Substitutions in a minibinder against an Acinetobacter photolyase/cryptochrome domain

The surface covered by the binder was largely helical, with aromatic and aliphatic side chains in the middle and charged residues and loops around the rim. It belongs to a photolyase/cryptochrome alpha/beta domain-containing protein from Acinetobacter. Every structure and binding outcome described here was predicted by computation, and none was measured.

Target sequence: MLSSARFGVCMRFGLILGDQLHHQLATLKVLDRTKDVILMAEVFEEATYVTHHPQKIALIFSAMRHFAKQLKAEGWRVRYHVFQSDSPIRTQLDFVQVQQQRLSAKELVITHCGEYRLQQQIENHWSQQLQLPVQCLDDDRFFFVAQFSSDNGPVDTKCYVWNIFIEKCVSRLAI

Starting binder, 65 residues: MSFKEKLEEIEREADEEIQRILREFRRRFPGDEEGYQRLRRRLEGLQLTPRFVKSVLLEDHEARQ

Predicted structure:
Amino acid sequence: MLSSARFGVCMRFGLILGDQLHHQLATLKVLDRTKDVILMAEVFEEATYVTHHPQKIALIFSAMRHFAKQLKAEGWRVRYHVFQSDSPIRTQLDFVQVQQQRLSAKELVITHCGEYRLQQQIENHWSQQLQLPVQCLDDDRFFFVAQFSSDNGPVDTKCYVWNIFIEKCVSRLAI
Amino acid sequence: MSFKEKLEEIEREADEEIQRILREFRRRFPGDEEGYQRLRRRLEGLQLTPRFVKSVLLEDHEARQ
């Protein structure tokens, strides 16, 4: 048996975001739970302009912790960063950089996220910033419907539906 | 209305919004069945994370009772 990092040539990271907490996620379908590593980080994202409600953040972090626990119970190796206000890990990119230094993955796999600004950063800058190939998968393996230039509804629908659901939970439930 | 019933209502409202978006697509692009099915599948996938969050909220609420 080789003493090197077990199957290290094929080890990949899969980054799972707070709006991607389900087992049909494309990232989980492409990765191999016996070889690959899941990354999840509780960060106060650069997208602070998107949310200023601590209750929303707390709910999302709680859901992420539950999902990570489920993944671990199913045999996934999960590297999880718990939010700390004084942590040098402030973004998803920071966390991936730290994990890449420790584990030296061959590729980062991400399912297309609902945050437009974050998705642009991932697609255009992360590969160079990480010195790591980045593969962006379509959410649930469907392509974006780009059928009209004057209507961006389908492009923004993922974020809109998720945000409305979370806002209603915070405003209507005693949580 | 119980905690569970309120949460189910919120989930139902999200589904109704998805159906509204699908009806609007049909109205704007009545002949584009391939586009409709792609949009429908994407929107249906959007309910998977809310469903998981619902289960977390119910579990936490029941643990507090």

The binder lay on this surface with two helices. From the first, Ile10 reached the target's Phe165, Lys168, Cys169, Arg172 and Leu173, while Glu13 formed salt bridges with that lysine and arginine. From the second, Thr49 hydrogen-bonded to the target backbone at Asp19 and Leu21, and Pro50, Phe52, Val53 and Leu57 made hydrophobic contacts. Each variant was built on and compared with the reference, meaning the best design up to that point.

With p.Arg41Met/p.Leu57Glu, predicted affinity fell sharply. Both sites were on the second helix, where Arg41 had no stable partner but Leu57 lay against the target's Leu59, Cys169 and Ile175. The variant could not be placed reliably. A carboxylate on that hydrophobic patch would be costly to desolvate, making Glu57 the likelier cause, though it was not tested alone.

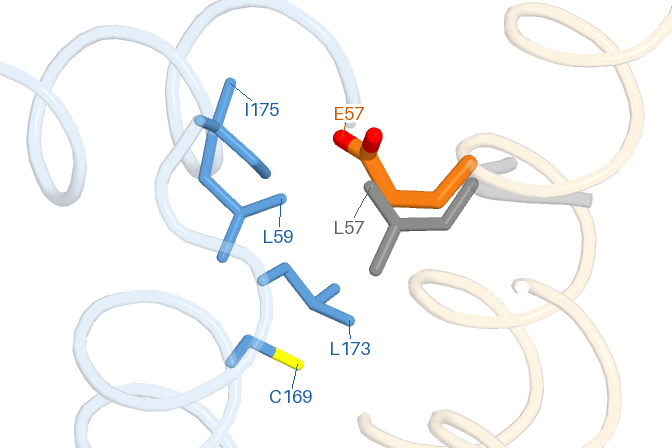
The p.Leu57Glu site near the target's Leu59, Cys169 and Ile175, with the old side chain in gray, the new one in orange and target residues in blue. Only one of the repeated predictions is pictured each time, with dashes for its possible hydrogen bonds; some don't hold up in repeat predictions, and the text doesn't count them.

The variant p.Phe29Ile/p.Phe52Trp was predicted to bind worse. In the binder's connecting loop, residue 29 exchanged the target's Phe148 for Phe144. Phe52 had sat among the target's Leu21, Ala63, His66, Phe67 and Gln70, and tryptophan kept most of these, now hydrogen-bonding to the Ala63 backbone. Binder Ile18 lost the target's Val161. The larger ring may have fitted less well, but the loop change could also have been responsible.

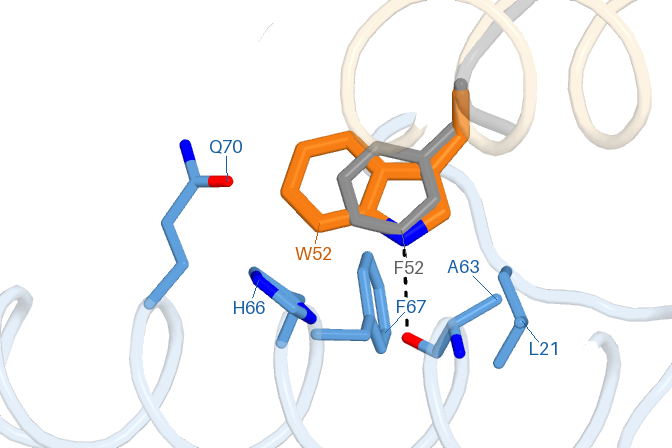
The p.Phe52Trp site among the target's Leu21, Ala63, His66, Phe67 and Gln70.

Computed binding also went down with p.Leu39Trp/p.Phe52Lys, which gave no dependable model of the complex. Leu39, on the second helix, had made no consistent target contact. Lysine at 52 replaced a flat ring with a flexible, charged chain in a mostly nonpolar site, a plausible penalty that could not be separated from the added bulk at 39.

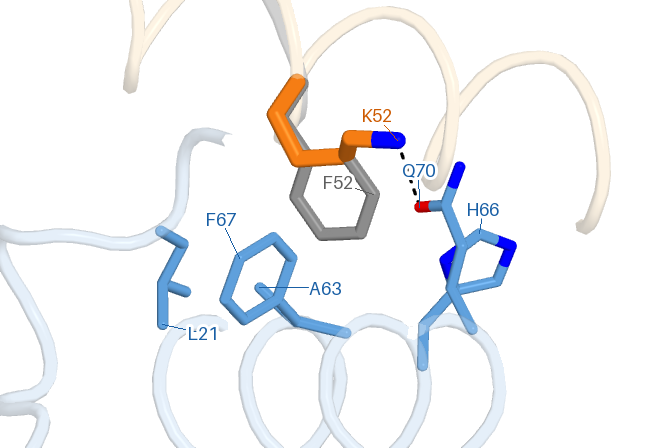
The p.Phe52Lys site with the target's Leu21, Ala63, His66, Phe67 and Gln70.

The substitution p.Lys6Glu left predicted affinity essentially unchanged. Near the start of the first helix, glutamate kept the lysine's contact with the target's Leu173 and added a salt bridge to Arg172, while binder Phe52 lost the target's Gln70. An exposed ion pair often gains little over the hydration it replaces, which may have applied here.

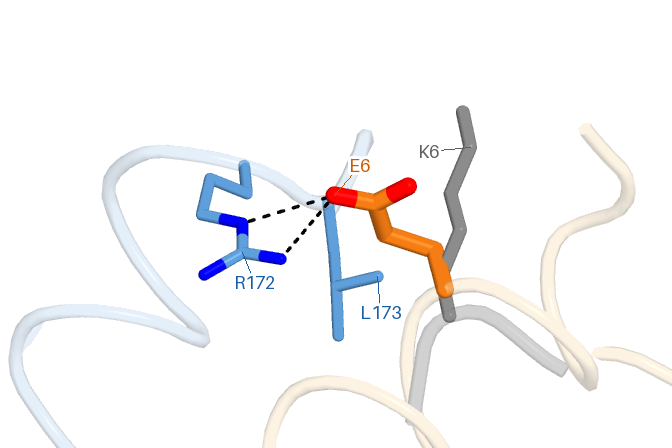
The p.Lys6Glu site beside the target's Arg172 and Leu173.

For p.Arg38Val/p.Phe52Tyr, the modelled interaction got weaker. Arg38, on the second helix, had only grazed the target's Gln147, and valine had no regular partner. Tyr52 hydrogen-bonded to the target's Gln70 and Phe67 backbone but gave up Leu21, Ala63 and His66. Binder Val53 and Val56 also lost hydrophobic contacts, suggesting that satisfying the hydroxyl may have disturbed the seating of the helix.

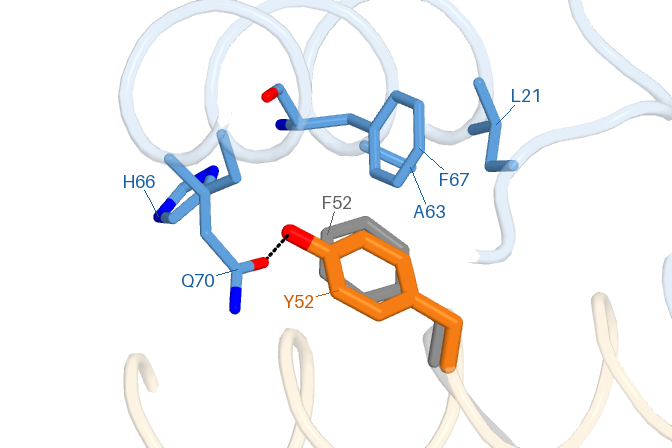
The p.Phe52Tyr site among the target's Leu21, Ala63, His66, Phe67 and Gln70.

Predicted affinity was much lower for p.Arg38Leu/p.Leu57Lys, and its position on the target was uncertain. Arg38 had been marginal to the interface, whereas Leu57 had covered the target's Leu59, Cys169 and Ile175. Charges of both signs at 57 had now accompanied large losses, pointing to a need for a hydrophobic side chain, although each came with another substitution.

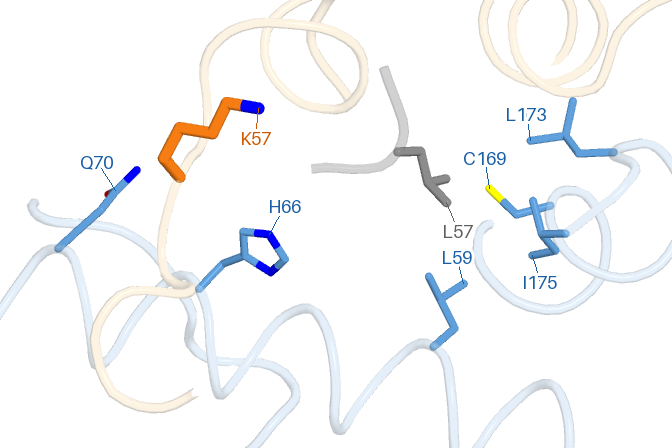
The p.Leu57Lys site, with the variant superposed on the earlier design's pose, near the target's Leu59, Cys169 and Ile175.

The pair p.Ile10Leu/p.Phe52Glu made the modelled interaction far weaker, leaving no trustworthy pose to inspect. Leucine preserved the hydrophobicity of Ile10 but changed its branching against the target's Phe165 and neighbors. Glutamate at 52 removed the ring from beside the target's Leu21 and Phe67 and introduced a charge. That was the harsher change chemically, but either could have contributed.

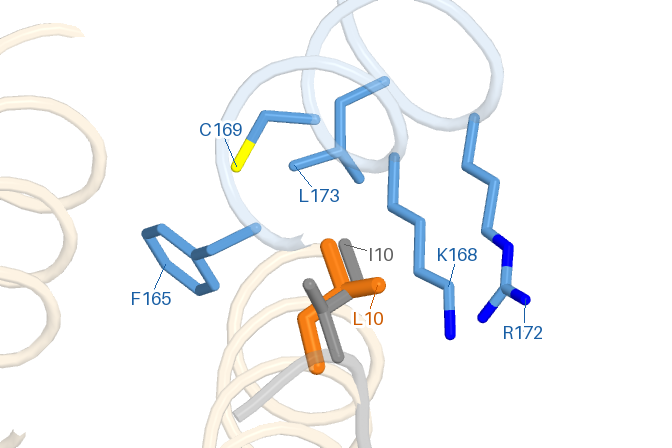
The p.Ile10Leu site facing the target's Phe165, Lys168, Cys169, Arg172 and Leu173.

After p.Arg28Leu, computed binding stayed about level. Arg28, at the end of the first helix, had merely brushed the target's Asp151, and leucine found no lasting contact. The position seemed too peripheral for its charge to matter.

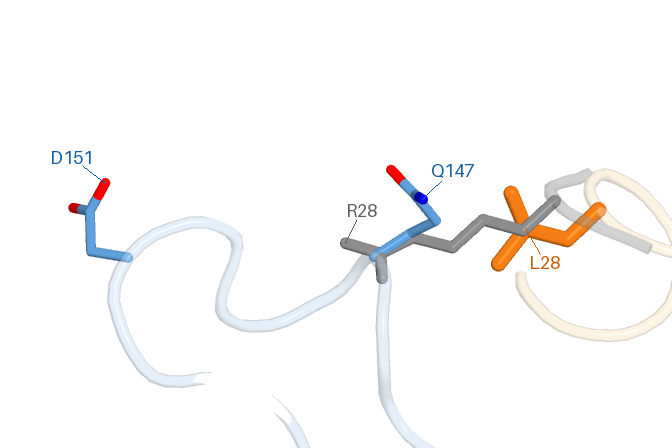
The p.Arg28Leu site near the target's Gln147 and Asp151.

With p.Leu48Ile, predicted affinity fell. Leu48, on the second helix, had rested against His22 and Gln24 in a target loop, and the isoleucine variant had no convincing placement. Since only side-chain shape changed, branching next to the backbone may have suited the helix or the local fit less well.

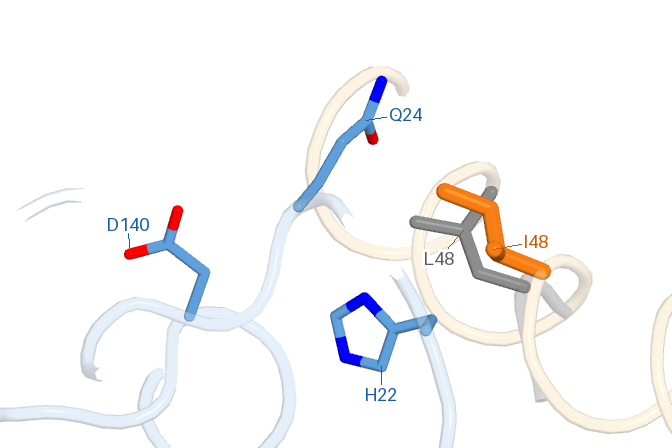
The p.Leu48Ile site with the target's His22, Gln24 and Asp140.

The variant p.Arg28Lys/p.Asp60Tyr was predicted to bind about as well as the reference. Lys28 met the target's Phe148 in place of the glancing approach to Asp151. Late in the second helix, Tyr60 leaned on the target's His66, which aspartate had scarcely reached, while binder Val56 lost the target's Ala63. These changes at the edges apparently added nothing overall.

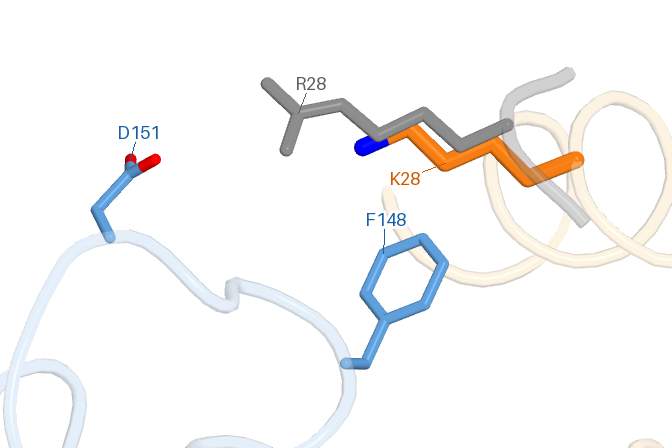
The p.Arg28Lys site near the target's Phe148 and Asp151.

With p.Ala14Ile, predicted affinity rose greatly, and this variant became the reference. Ala14, a helical turn beyond Ile10, had made no persistent contact. Isoleucine reached the target's Ile164, Phe165 and Lys168, probably filling space that the methyl group had left empty and extending the hydrophobic face of the first helix. Binder Ile18 lost the target's Val161, evidently an affordable trade.

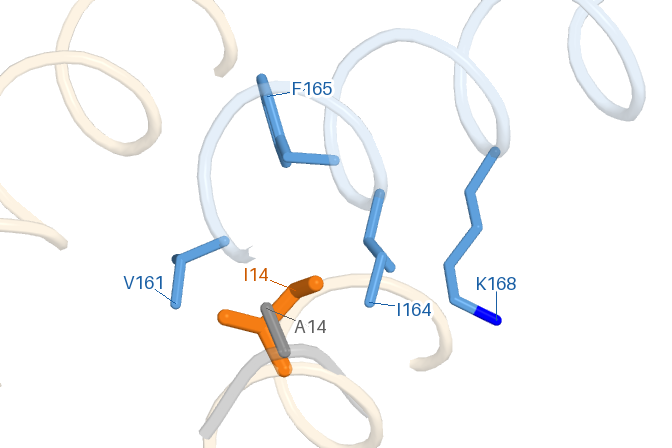
The p.Ala14Ile site facing the target's Val161, Ile164, Phe165 and Lys168.

Computed binding went down steeply for p.Glu13Gln/p.Phe52Met, and no pose could be assigned with confidence. Glutamine removed the charge that had paired with the target's Lys168 and Arg172. Methionine kept position 52 nonpolar but lacked the rigid ring. Either loss, or both, could account for the result.

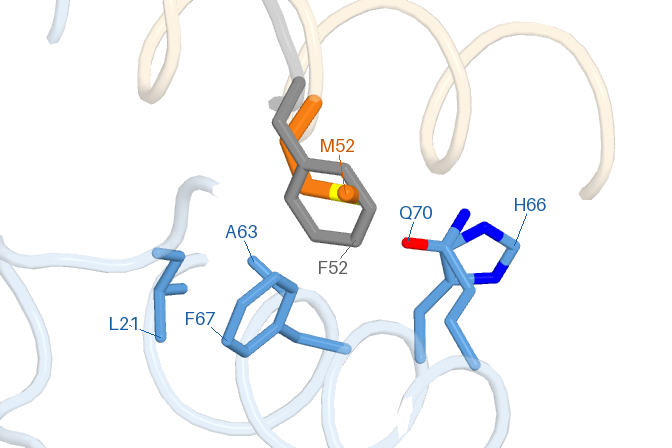
The p.Phe52Met site among the target's Leu21, Ala63, His66, Phe67 and Gln70.

The modelled interaction got stronger with p.Pro50Ile/p.Val56Ala, and both were carried forward. Ile50 touched the target's Trp162 and Phe165, as proline had, and Ala56 kept the valine's contact with His66. Along the first helix, Ile18 regained the target's Val161 and Glu17 lost Tyr160. Replacing proline restores a backbone amide, and alanine favors helices more than valine, so a better-formed second helix was a reasonable explanation, with neither change isolated.

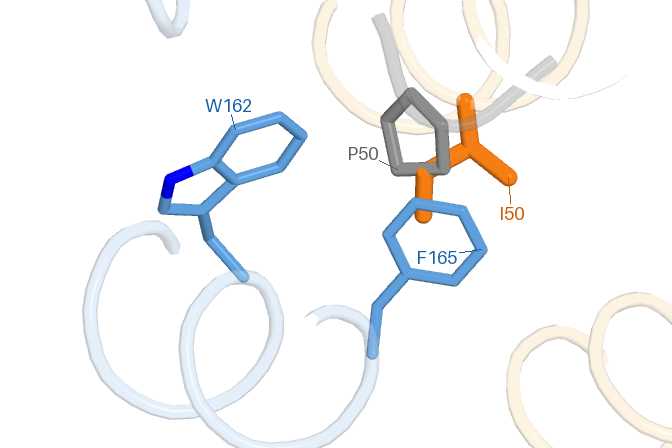
The p.Pro50Ile site against the target's Trp162 and Phe165.

Predicted affinity hardly moved with p.Phe29Tyr/p.Leu43Gln. The ring at 29 stayed on the target's Phe144, its partner in this reference. On the second helix, Gln43 hydrogen-bonded to the target's Thr157, which leucine had only skimmed, but binder Leu39 lost that threonine and binder Arg42 lost a salt bridge to the target's Asp140. Gains and losses may have cancelled.

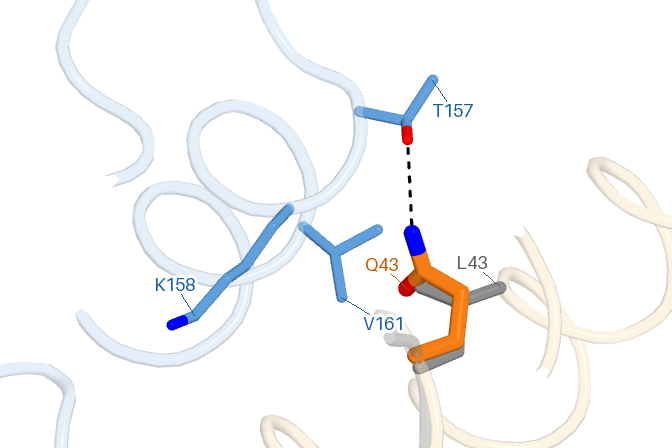
The p.Leu43Gln site near the target's Thr157, Lys158 and Val161.

For p.Leu39Phe/p.Phe52Tyr, predicted affinity was lower. Residue 39 kept the target's Thr157 and traded Phe142 for Phe144, while binder Arg38 lost its hold on the target's Arg141 and Phe142. Tyr52 hydrogen-bonded to the target's Gln70 and the backbone of His66 and Phe67, but again left Leu21. Its recurrence with a different partner suggested that these hydrogen bonds did not replace the fit of phenylalanine.

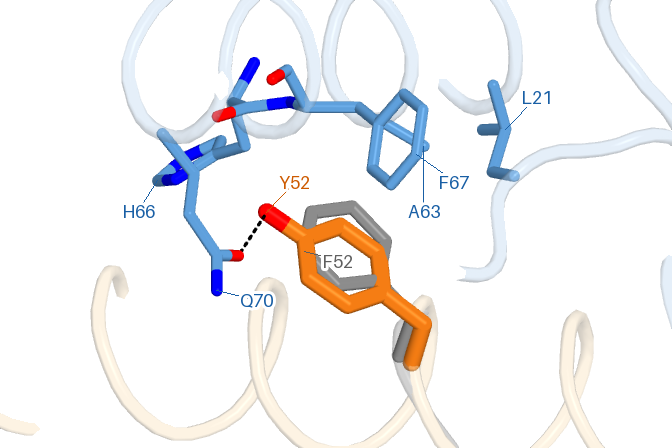
The p.Phe52Tyr site with the target's Leu21, Ala63, His66, Phe67 and Gln70.

The combination p.Glu17Leu/p.Phe29Tyr made no appreciable difference to computed binding. Glu17, midway along the first helix, had been only just within reach of the target's Tyr160, and leucine settled against Val161 and Ile164. Tyr29 retained the target's Phe144, while binder Arg38 lost the target's Phe142. The contacts did not reveal why the added hydrophobic surface brought no benefit.

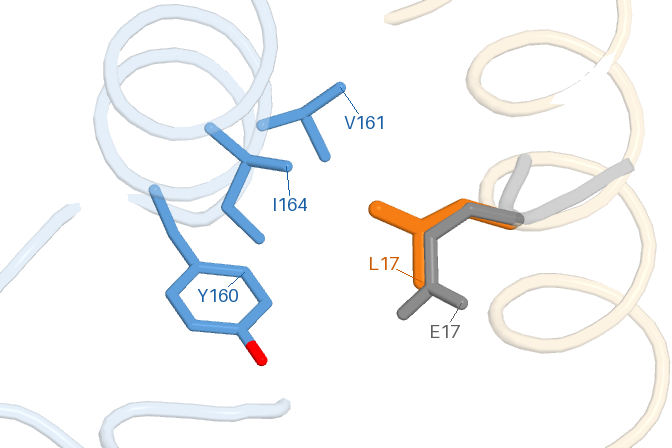
The p.Glu17Leu site near the target's Tyr160, Val161 and Ile164.

The variant p.Glu13Pro/p.Leu48Lys was predicted to bind worse. Proline abolished the salt bridges to the target's Lys168 and Arg172 and may have distorted the first helix, since neighboring Ile14 also lost that lysine. Lys48 kept the target's His22 but not Gln24. Both sites had thus given up contacts, and their shares could not be separated.

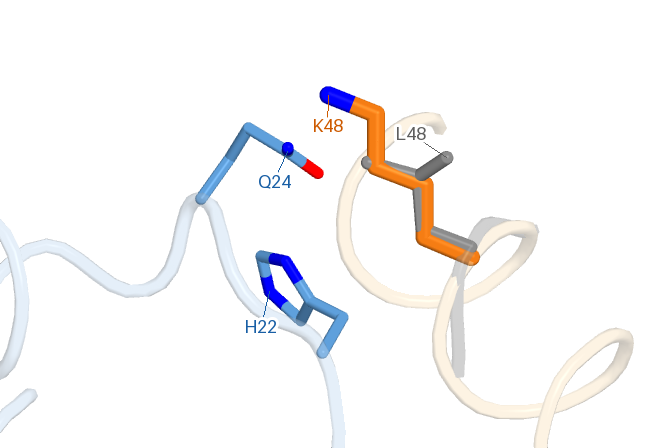
The p.Leu48Lys site beside the target's His22 and Gln24.

With p.Gly45His/p.Glu59Leu, computed binding went up, and the variant became the reference. On the second helix, His45 lay against the target's His22, which glycine had hardly approached, and Leu59 kept the glutamate's contact with the target's His66. Binder Glu17 recovered its hydrogen bond to the target's Tyr160. Added side-chain contact and the removal of a flexible glycine could both have helped, as could a nonpolar residue at 59.

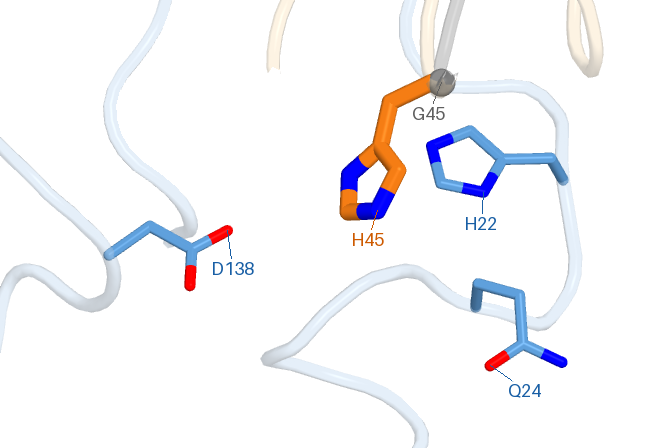
The p.Gly45His site near the target's His22, Gln24 and Asp138.

The best design overall therefore carried p.Ala14Ile/p.Gly45His/p.Pro50Ile/p.Val56Ala/p.Glu59Leu. Its predicted affinity was much higher than that of the starting binder, and its interface was modelled with confidence.

Final binder: MSFKEKLEEIEREIDEEIQRILREFRRRFPGDEEGYQRLRRRLEHLQLTIRFVKSALLLDHEARQ

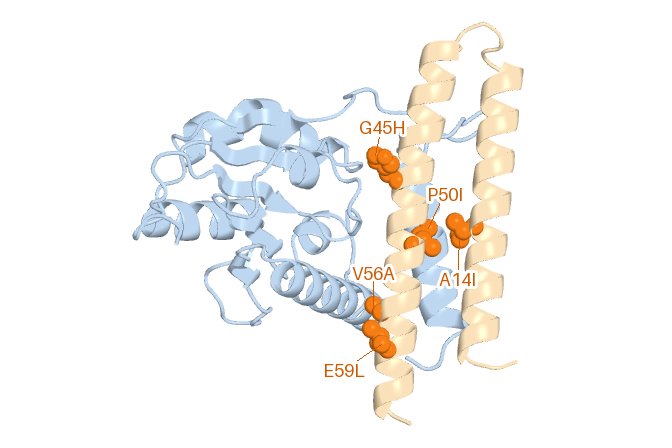
The whole final complex, with the target in pale blue, the binder in pale orange and side chains that differ from the start as orange spheres.

The predictions favored a continuous hydrophobic face over the target's Trp162, Ile164 and Phe165, supplied by binder Ile10, Ile14, Ile50 and Val53, with isoleucine at 14 the clearest single gain. They also favored keeping binder Leu48 against the target's His22 and Gln24 and, on evidence from paired substitutions, phenylalanine at 52, leucine at 57 and an acid at 13 facing the target's Lys168 and Arg172. Binder Thr49 anchored the target backbone but was never varied. On the second helix, Ile50 with Ala56 and His45 with Leu59 were each favored as pairs. The models argued against charges at binder positions 52 and 57, tyrosine or tryptophan at 52, and isoleucine at 48, and offered little reward for new contacts at peripheral positions such as 6, 28 and 60.